The target is a ubiquitin-like domain-containing protein from Nepetoideae, possibly a single domain of it: MEGRATTSGKSRLDQPLQHKTVVAIKSQDGDTAYYRVEREKKIGVLLSIYCKGRNIKKSDVTFIHDGVRIQPTKTFIQLGIKDGDEIDAMVHQNGGGYLC

The starting design is a 65-residue minibinder: SIIGTRTVTPSRPLSKEEIMALMEKVFELFLAEIRRRGLKPNEVVVVVKPDKTGLRLTFNLTRIN

The predicted pose of the binder on its target:
Amino acid sequence: MEGRATTSGKSRLDQPLQHKTVVAIKSQDGDTAYYRVEREKKIGVLLSIYCKGRNIKKSDVTFIHDGVRIQPTKTFIQLGIKDGDEIDAMVHQNGGGYLC
Amino acid sequence: SIIGTRTVTPSRPLSKEEIMALMEKVFELFLAEIRRRGLKPNEVVVVVKPDKTGLRLTFNLTRIN
Repeated sequence: MEGRATTSGKSRLDQPLQHKTVVAIKSQDGDTAYYRVEREKKIGVLLSIYCKGRNIKKSDVTFIHDGVRIQPTKTFIQLGIKDGDEIDAMVHQNGGGYLC
Repeated sequence: SIIGTRTVTPSRPLSKEEIMALMEKVFELFLAEIRRRGLKPNEVVVVVKPDKTGLRLTFNLTRIN
């Protein structure tokens, strides 16, 4: 007997569960961009889009959400990213100064 | 796959709430358009910068066979 795909949660959720989230990436220079993404997707795609848009290497940037370095293989769901959350993008300096 | 970008520019500056609503509308219209063309989305990301009035879609699409 196969498990029937009977949805027990249809009683009040005929409005679809949000499959999207809007997340902000805040650059060190104060530039902020908003991204509409699908929650089930890996965040690495968003990070790649950010890096390409700024013409920077991923290896030169650290992405932080809620104080924790982001693992690009995780989904937005796995990272606990909620609608309107901010990600900090910190570009590494190749010079002799400390910069976050 | 079909990879690309598309830009949508509002006729006036928009509030944050208006931008969020427009992101959804642009996304939905884009999905309807590609569905009519026999395409399915692998990735669609809508990007807005607050200091600009434009929205950009970055997409990766595949033909339905």

The site centres on a target strand carrying Tyr34, Tyr35 and Arg36, which pairs through backbone hydrogen bonds with the binder's second strand. The binder's helix reaches the target's Lys20 and Val22, while its sheet meets a target helix bearing Val45 and Ile49. Each step mutates the best design so far, called the parent.

All structures and binding effects described here are computational predictions, not measurements.

## Step 1: binder position 49

The mutation p.Lys49Arg, in the second strand, is predicted to strengthen binding. Lysine only grazes the target's Asp31, Thr32 and Ala33. Arginine forms a salt bridge with Asp31, hydrogen-bonds to the Gly53 backbone and lies against Ala33 and Arg54. Its broad guanidinium group may bridge these partners well enough to offset the like charge of Arg54, at least in this parent. Arg49 is carried forward.

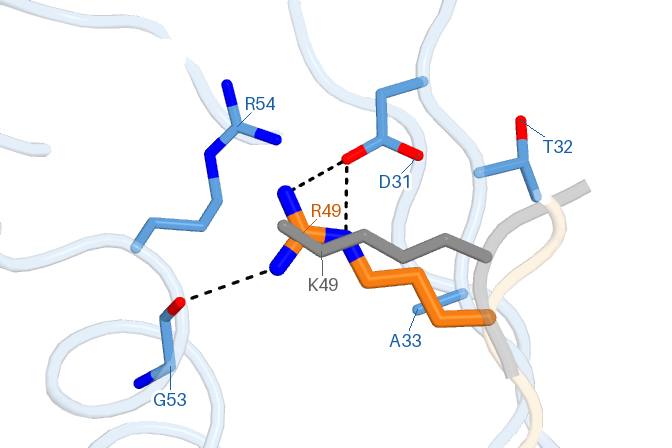
Binder p.Lys49Arg (old side chain gray, new orange) with target Asp31, Thr32, Ala33, Gly53 and Arg54 (blue). Only one of the repeated predictions is pictured each time, with dashes for its possible hydrogen bonds; only those that persist from model to model count as bonds in the text.

## Step 2: binder position 27

In the helix, p.Phe27Tyr scores above the parent and is kept. Both rings rest against the target's Arg36, a natural partner for an aromatic face. Tyrosine adds a hydroxyl but gains no evident interaction, so the contacts leave the improvement unexplained.

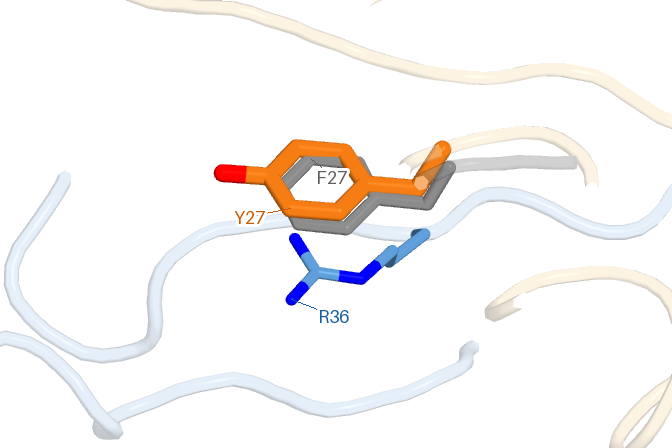
Binder p.Phe27Tyr beside target Arg36.

## Step 3: binder positions 16 and 43

Together, p.Lys16Glu and p.Glu43Arg are predicted to be strongly deleterious, and the variant cannot be placed reliably on the target. In the parent, the helix residue Lys16 touches the target's Tyr34, hydrogen-bonds to the Gly84 backbone and pairs with Glu86. The loop residue Glu43 lies against the target's Lys41 and Val45. Each reversal could bring like charges together, but their effects cannot be separated. The parent stays.

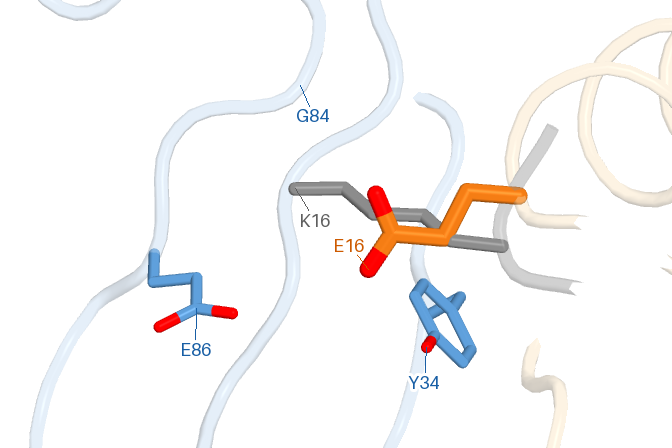
Binder p.Lys16Glu with target Tyr34, Gly84 and Glu86.

## Step 4: binder positions 43 and 49

The pair p.Glu43Lys and p.Arg49Met scores far below the parent, again without a trustworthy binding arrangement. Methionine cannot reproduce arginine's salt bridge to the target's Asp31, and lysine would put a positive charge near the target's Lys41. Either could contribute, and both are dropped.

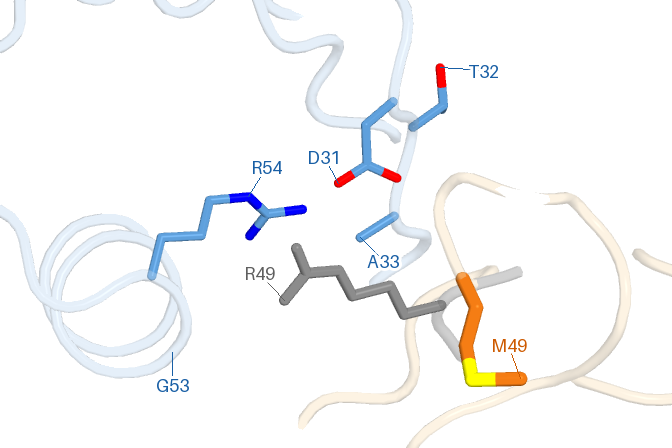
Binder p.Arg49Met, laid onto the parent's pose, with target Asp31, Thr32, Ala33, Gly53 and Arg54.

## Step 5: binder positions 20 and 43

Combining p.Met20Arg with p.Glu43Thr is predicted to destabilize the complex greatly. In the helix, Met20 covers the target's Val22, Asp83 and Gly84. Arginine keeps Val22 and forms a salt bridge with Asp83, but binder Lys16 loses its hold on Tyr34 and Gly84. Thr43 still touches the target's Val45 but no longer Lys41. A new salt bridge does not guarantee a better design, and the pair is discarded.

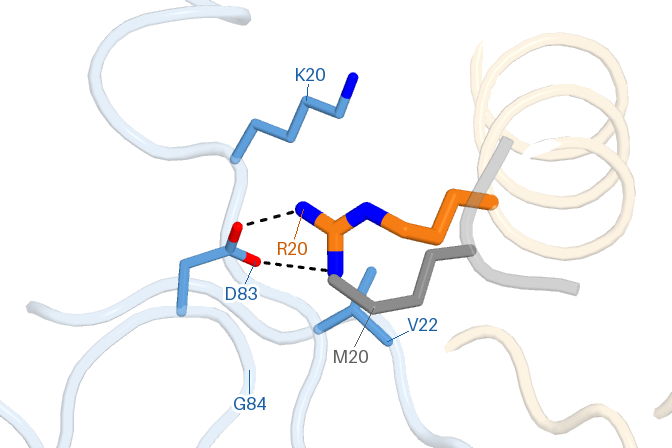
Binder p.Met20Arg with target Lys20, Val22, Asp83 and Gly84.

## Step 6: binder positions 45 and 48

With p.Val45Phe and p.Val48Phe in the second strand, the design underperforms badly in silico. Binder Val45 fits against the target's Tyr35, Val37 and Ile49; phenylalanine gives up Tyr35 and reaches the target's Val45 and Leu46. Phe48 keeps the backbone hydrogen bond to Tyr34 and also leans on that residue, while binder Lys16 loses contact with it. The rings may be too bulky for the paired strands, though neither is tested alone. Both valines stay.

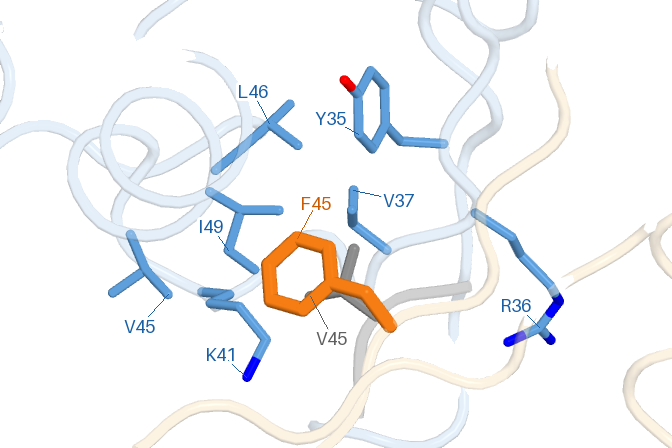
Binder p.Val45Phe with target Tyr35, Arg36, Val37, Lys41, Val45, Leu46 and Ile49.

## Step 7: binder positions 23 and 27

The helix mutations p.Met23Phe and p.Tyr27Val are predicted to weaken binding. Phe23 meets the same target residues as methionine (Val22, Tyr34, Tyr35 and Arg36), and Val27 still touches Arg36, but binder Val45 loses the target's Val37. A rigid ring at 23 may fit less well, or valine may cover Arg36 less fully than tyrosine. Neither is retained.

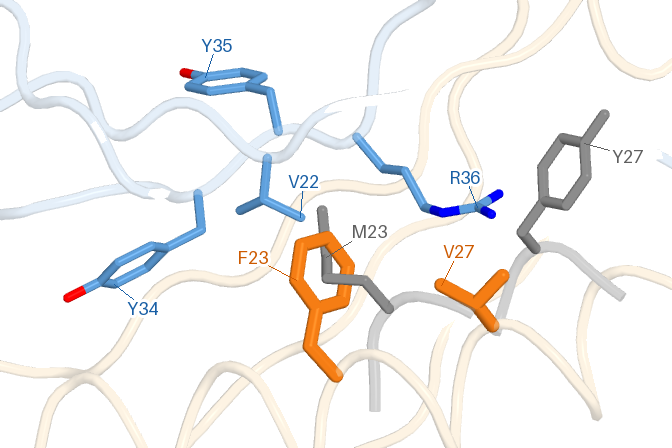
Binder p.Met23Phe and p.Tyr27Val with target Val22, Tyr34, Tyr35 and Arg36.

## Step 8: binder position 24

On its own, p.Glu24Arg is predicted to weaken binding sharply. From the helix, Glu24 forms salt bridges with the target's Lys20 and Arg36. Arginine loses them and lies against the target's Leu17 instead, while binder Tyr27 picks up Lys20. This basic patch most likely needs an acidic partner, so Glu24 remains.

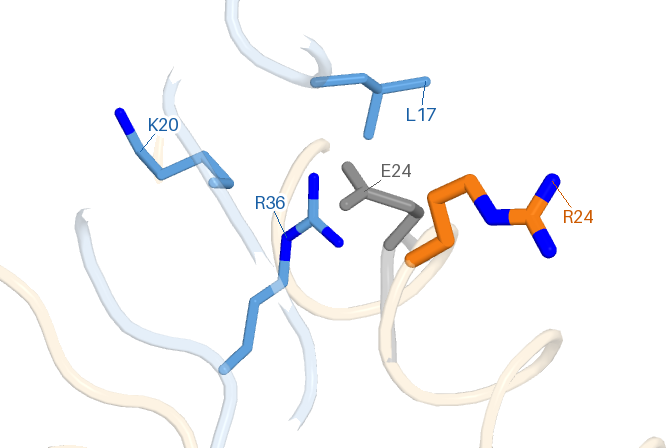
Binder p.Glu24Arg with target Leu17, Lys20 and Arg36.

## Step 9: binder position 43

The loop mutation p.Glu43Asn scores far below the parent and is rejected. Asparagine loses the target's Lys41 and only brushes its Val45, and binder Lys16 slips off Gly84. Here position 43 changes alone, so removing glutamate is enough to incur a large penalty. Attraction to Lys41 could explain this and would fit the arginine, lysine and threonine variants too, although no salt bridge is modelled there.

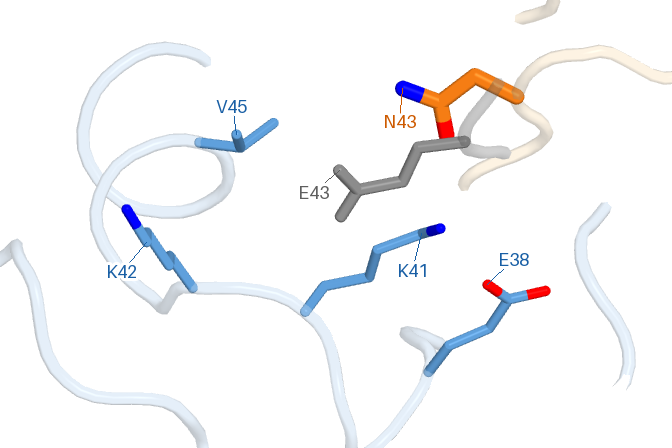
Binder p.Glu43Asn with target Glu38, Lys41, Lys42 and Val45.

## Step 10: binder positions 16 and 60

Making p.Lys16Asn and p.Asn60Thr together is predicted to be neutral. Asn16 gives up the target's Gly84 and Glu86, but stays against Tyr34 and hydrogen-bonds to it. In the third strand, Thr60 loses the contact asparagine makes with the target's Ile49. These changes may be minor or may cancel, and the parent is unchanged.

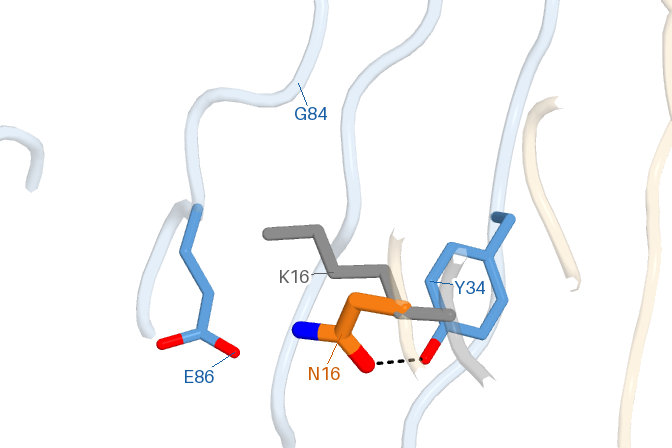
Binder p.Lys16Asn with target Tyr34, Gly84 and Glu86.

## Step 11: binder position 16

The mutation p.Lys16Tyr scores level with the parent. Tyrosine keeps the packing and backbone hydrogen bond at the target's Gly84 but loses Tyr34 and Glu86, and binder Met20 comes off Gly84. The salt bridge to Glu86 therefore appears dispensable, though with no gain from tyrosine, Lys16 stays.

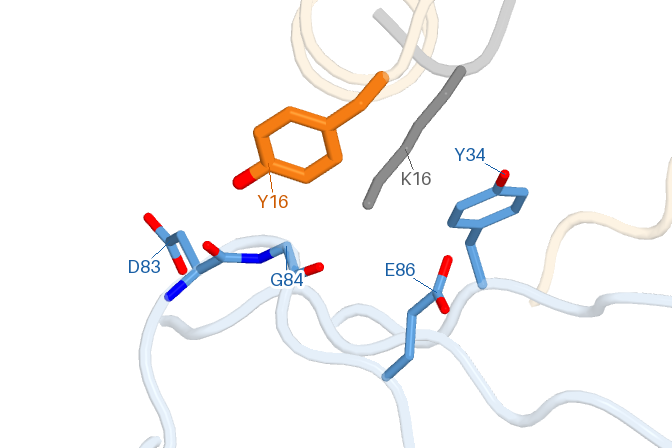
Binder p.Lys16Tyr with target Tyr34, Asp83, Gly84 and Glu86.

## Step 12: binder positions 48 and 62

The combination of p.Val48Ala and p.Thr62Ile outperforms the parent in silico. Ala48 preserves the backbone hydrogen bond to the target's Tyr34, which needs no large side chain. In the third strand, Thr62 scarcely reaches the target's Val45, whereas isoleucine settles against its Ile49. Binder Lys16 loses its packing against Gly84. Better hydrophobic cover of the target helix is a plausible explanation, but neither mutation can be credited alone. Both enter the new parent.

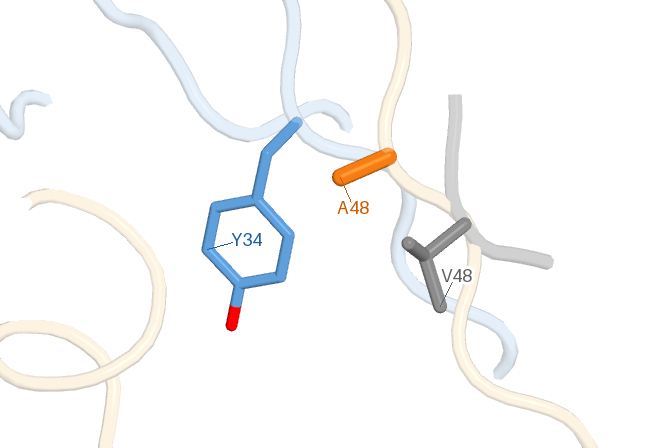
Binder p.Val48Ala beside target Tyr34.

## Step 13: binder position 21

In the helix, p.Ala21Tyr leaves predicted binding essentially unchanged. Neither alanine nor tyrosine makes lasting contact with the target, so the ring probably has little to contribute. Ala21 is kept.

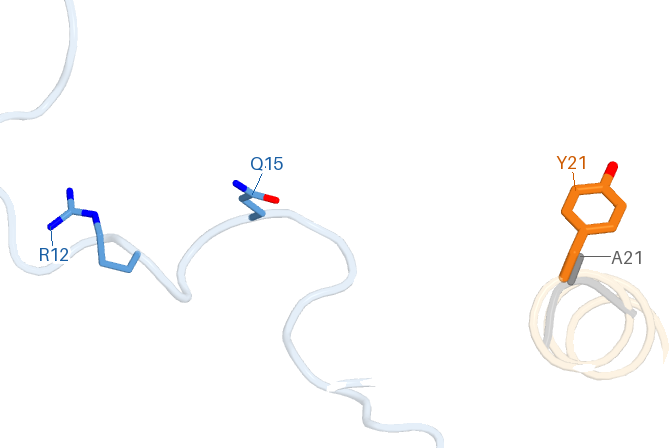
Binder p.Ala21Tyr with target Arg12 and Gln15.

## Step 14: binder position 49

The reversion p.Arg49Lys is predicted to be neutral. Lysine loses the salt bridge to the target's Asp31, avoids the close approach to Arg54 and only skims Ala33. Binder Glu24 also loses some packing against Arg36.

This qualifies step 1. In the present parent, Arg49 already lacks the Gly53 hydrogen bond and the packing it first made, so attraction and repulsion may roughly balance. Arginine stays, but its advantage seems to depend on context.

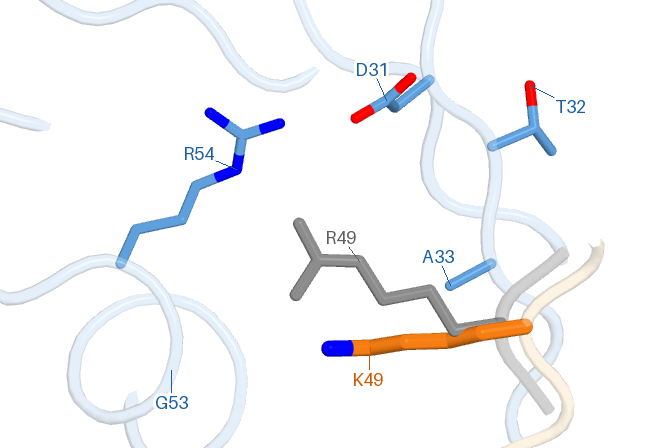
Binder p.Arg49Lys with target Asp31, Thr32, Ala33, Gly53 and Arg54.

## Step 15: binder position 41

The loop mutation p.Pro41Arg scores about the same as the parent and is not adopted. Like proline, arginine is only in glancing contact with the target's Glu38. Despite their opposite charges, no salt bridge forms.

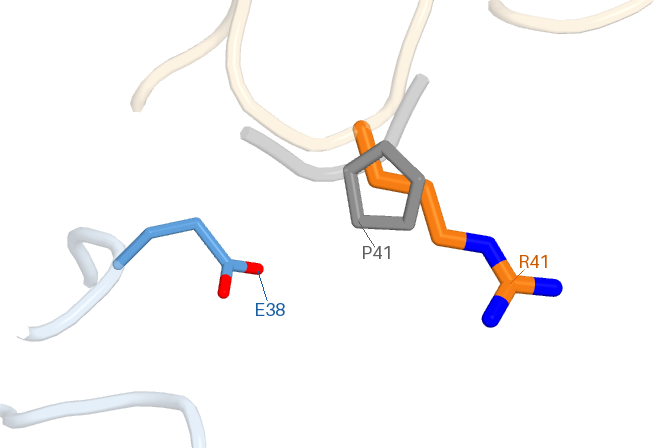
Binder p.Pro41Arg beside target Glu38.

## Step 16: binder position 41

At the same position, p.His41 replaces proline through p.Pro41His, with no appreciable effect on predicted stability of the complex. Histidine also just brushes the target's Glu38, suggesting a tolerant position at the rim of the interface. Pro41 remains.

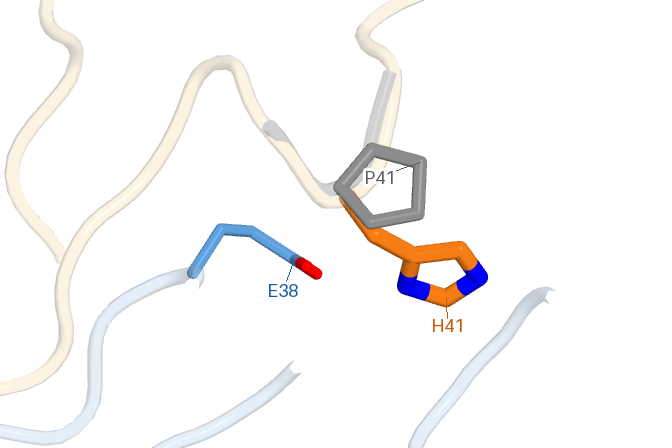
Binder p.Pro41His beside target Glu38.

## The resulting design

The best design is the one from step 12, carrying p.Phe27Tyr, p.Val48Ala, p.Lys49Arg and p.Thr62Ile. It scores far above the start, with a confidently predicted interface.

Its sequence is: SIIGTRTVTPSRPLSKEEIMALMEKVYELFLAEIRRRGLKPNEVVVVARPDKTGLRLTFNLIRIN

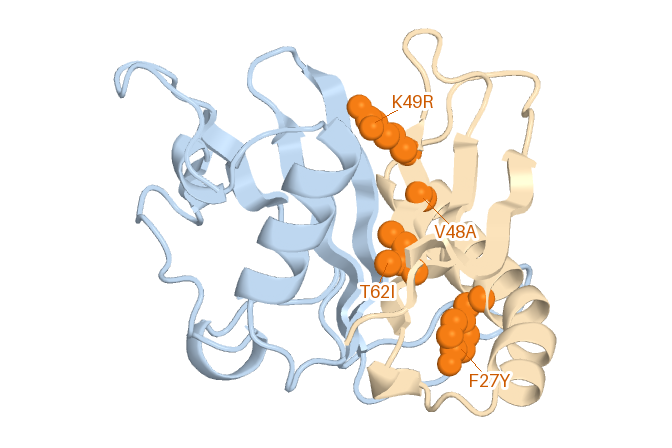
The final complex, with the target pale blue, the binder pale orange and side chains that differ from the start shown as orange spheres.

## What this target wants from a binder

The predictions favor a binder strand paired with the target's Tyr34 and Arg36 through the backbone of positions 48 and 46. Around it, they favor compact side chains at 45 and 48, methionines at 20 and 23 over the target's Val22, and tyrosine at 27 against Arg36. Isoleucine at 62 suits the target's Ile49, although the support for several of these choices comes only from paired mutations.

The clearest charge preferences are for glutamate at binder position 24, facing the target's Lys20 and Arg36, and at 43, although Glu43 is not among the final model's steady contacts. Arginine at 49 can pair with the target's Asp31, but lysine does about as well in the final design. Binder positions 21 and 41 tolerate the substitutions tried, and 16 accepts a neutral residue.

The predictions argue against replacing either glutamate, putting phenylalanines at both 45 and 48, or combining phenylalanine at 23 with valine at 27.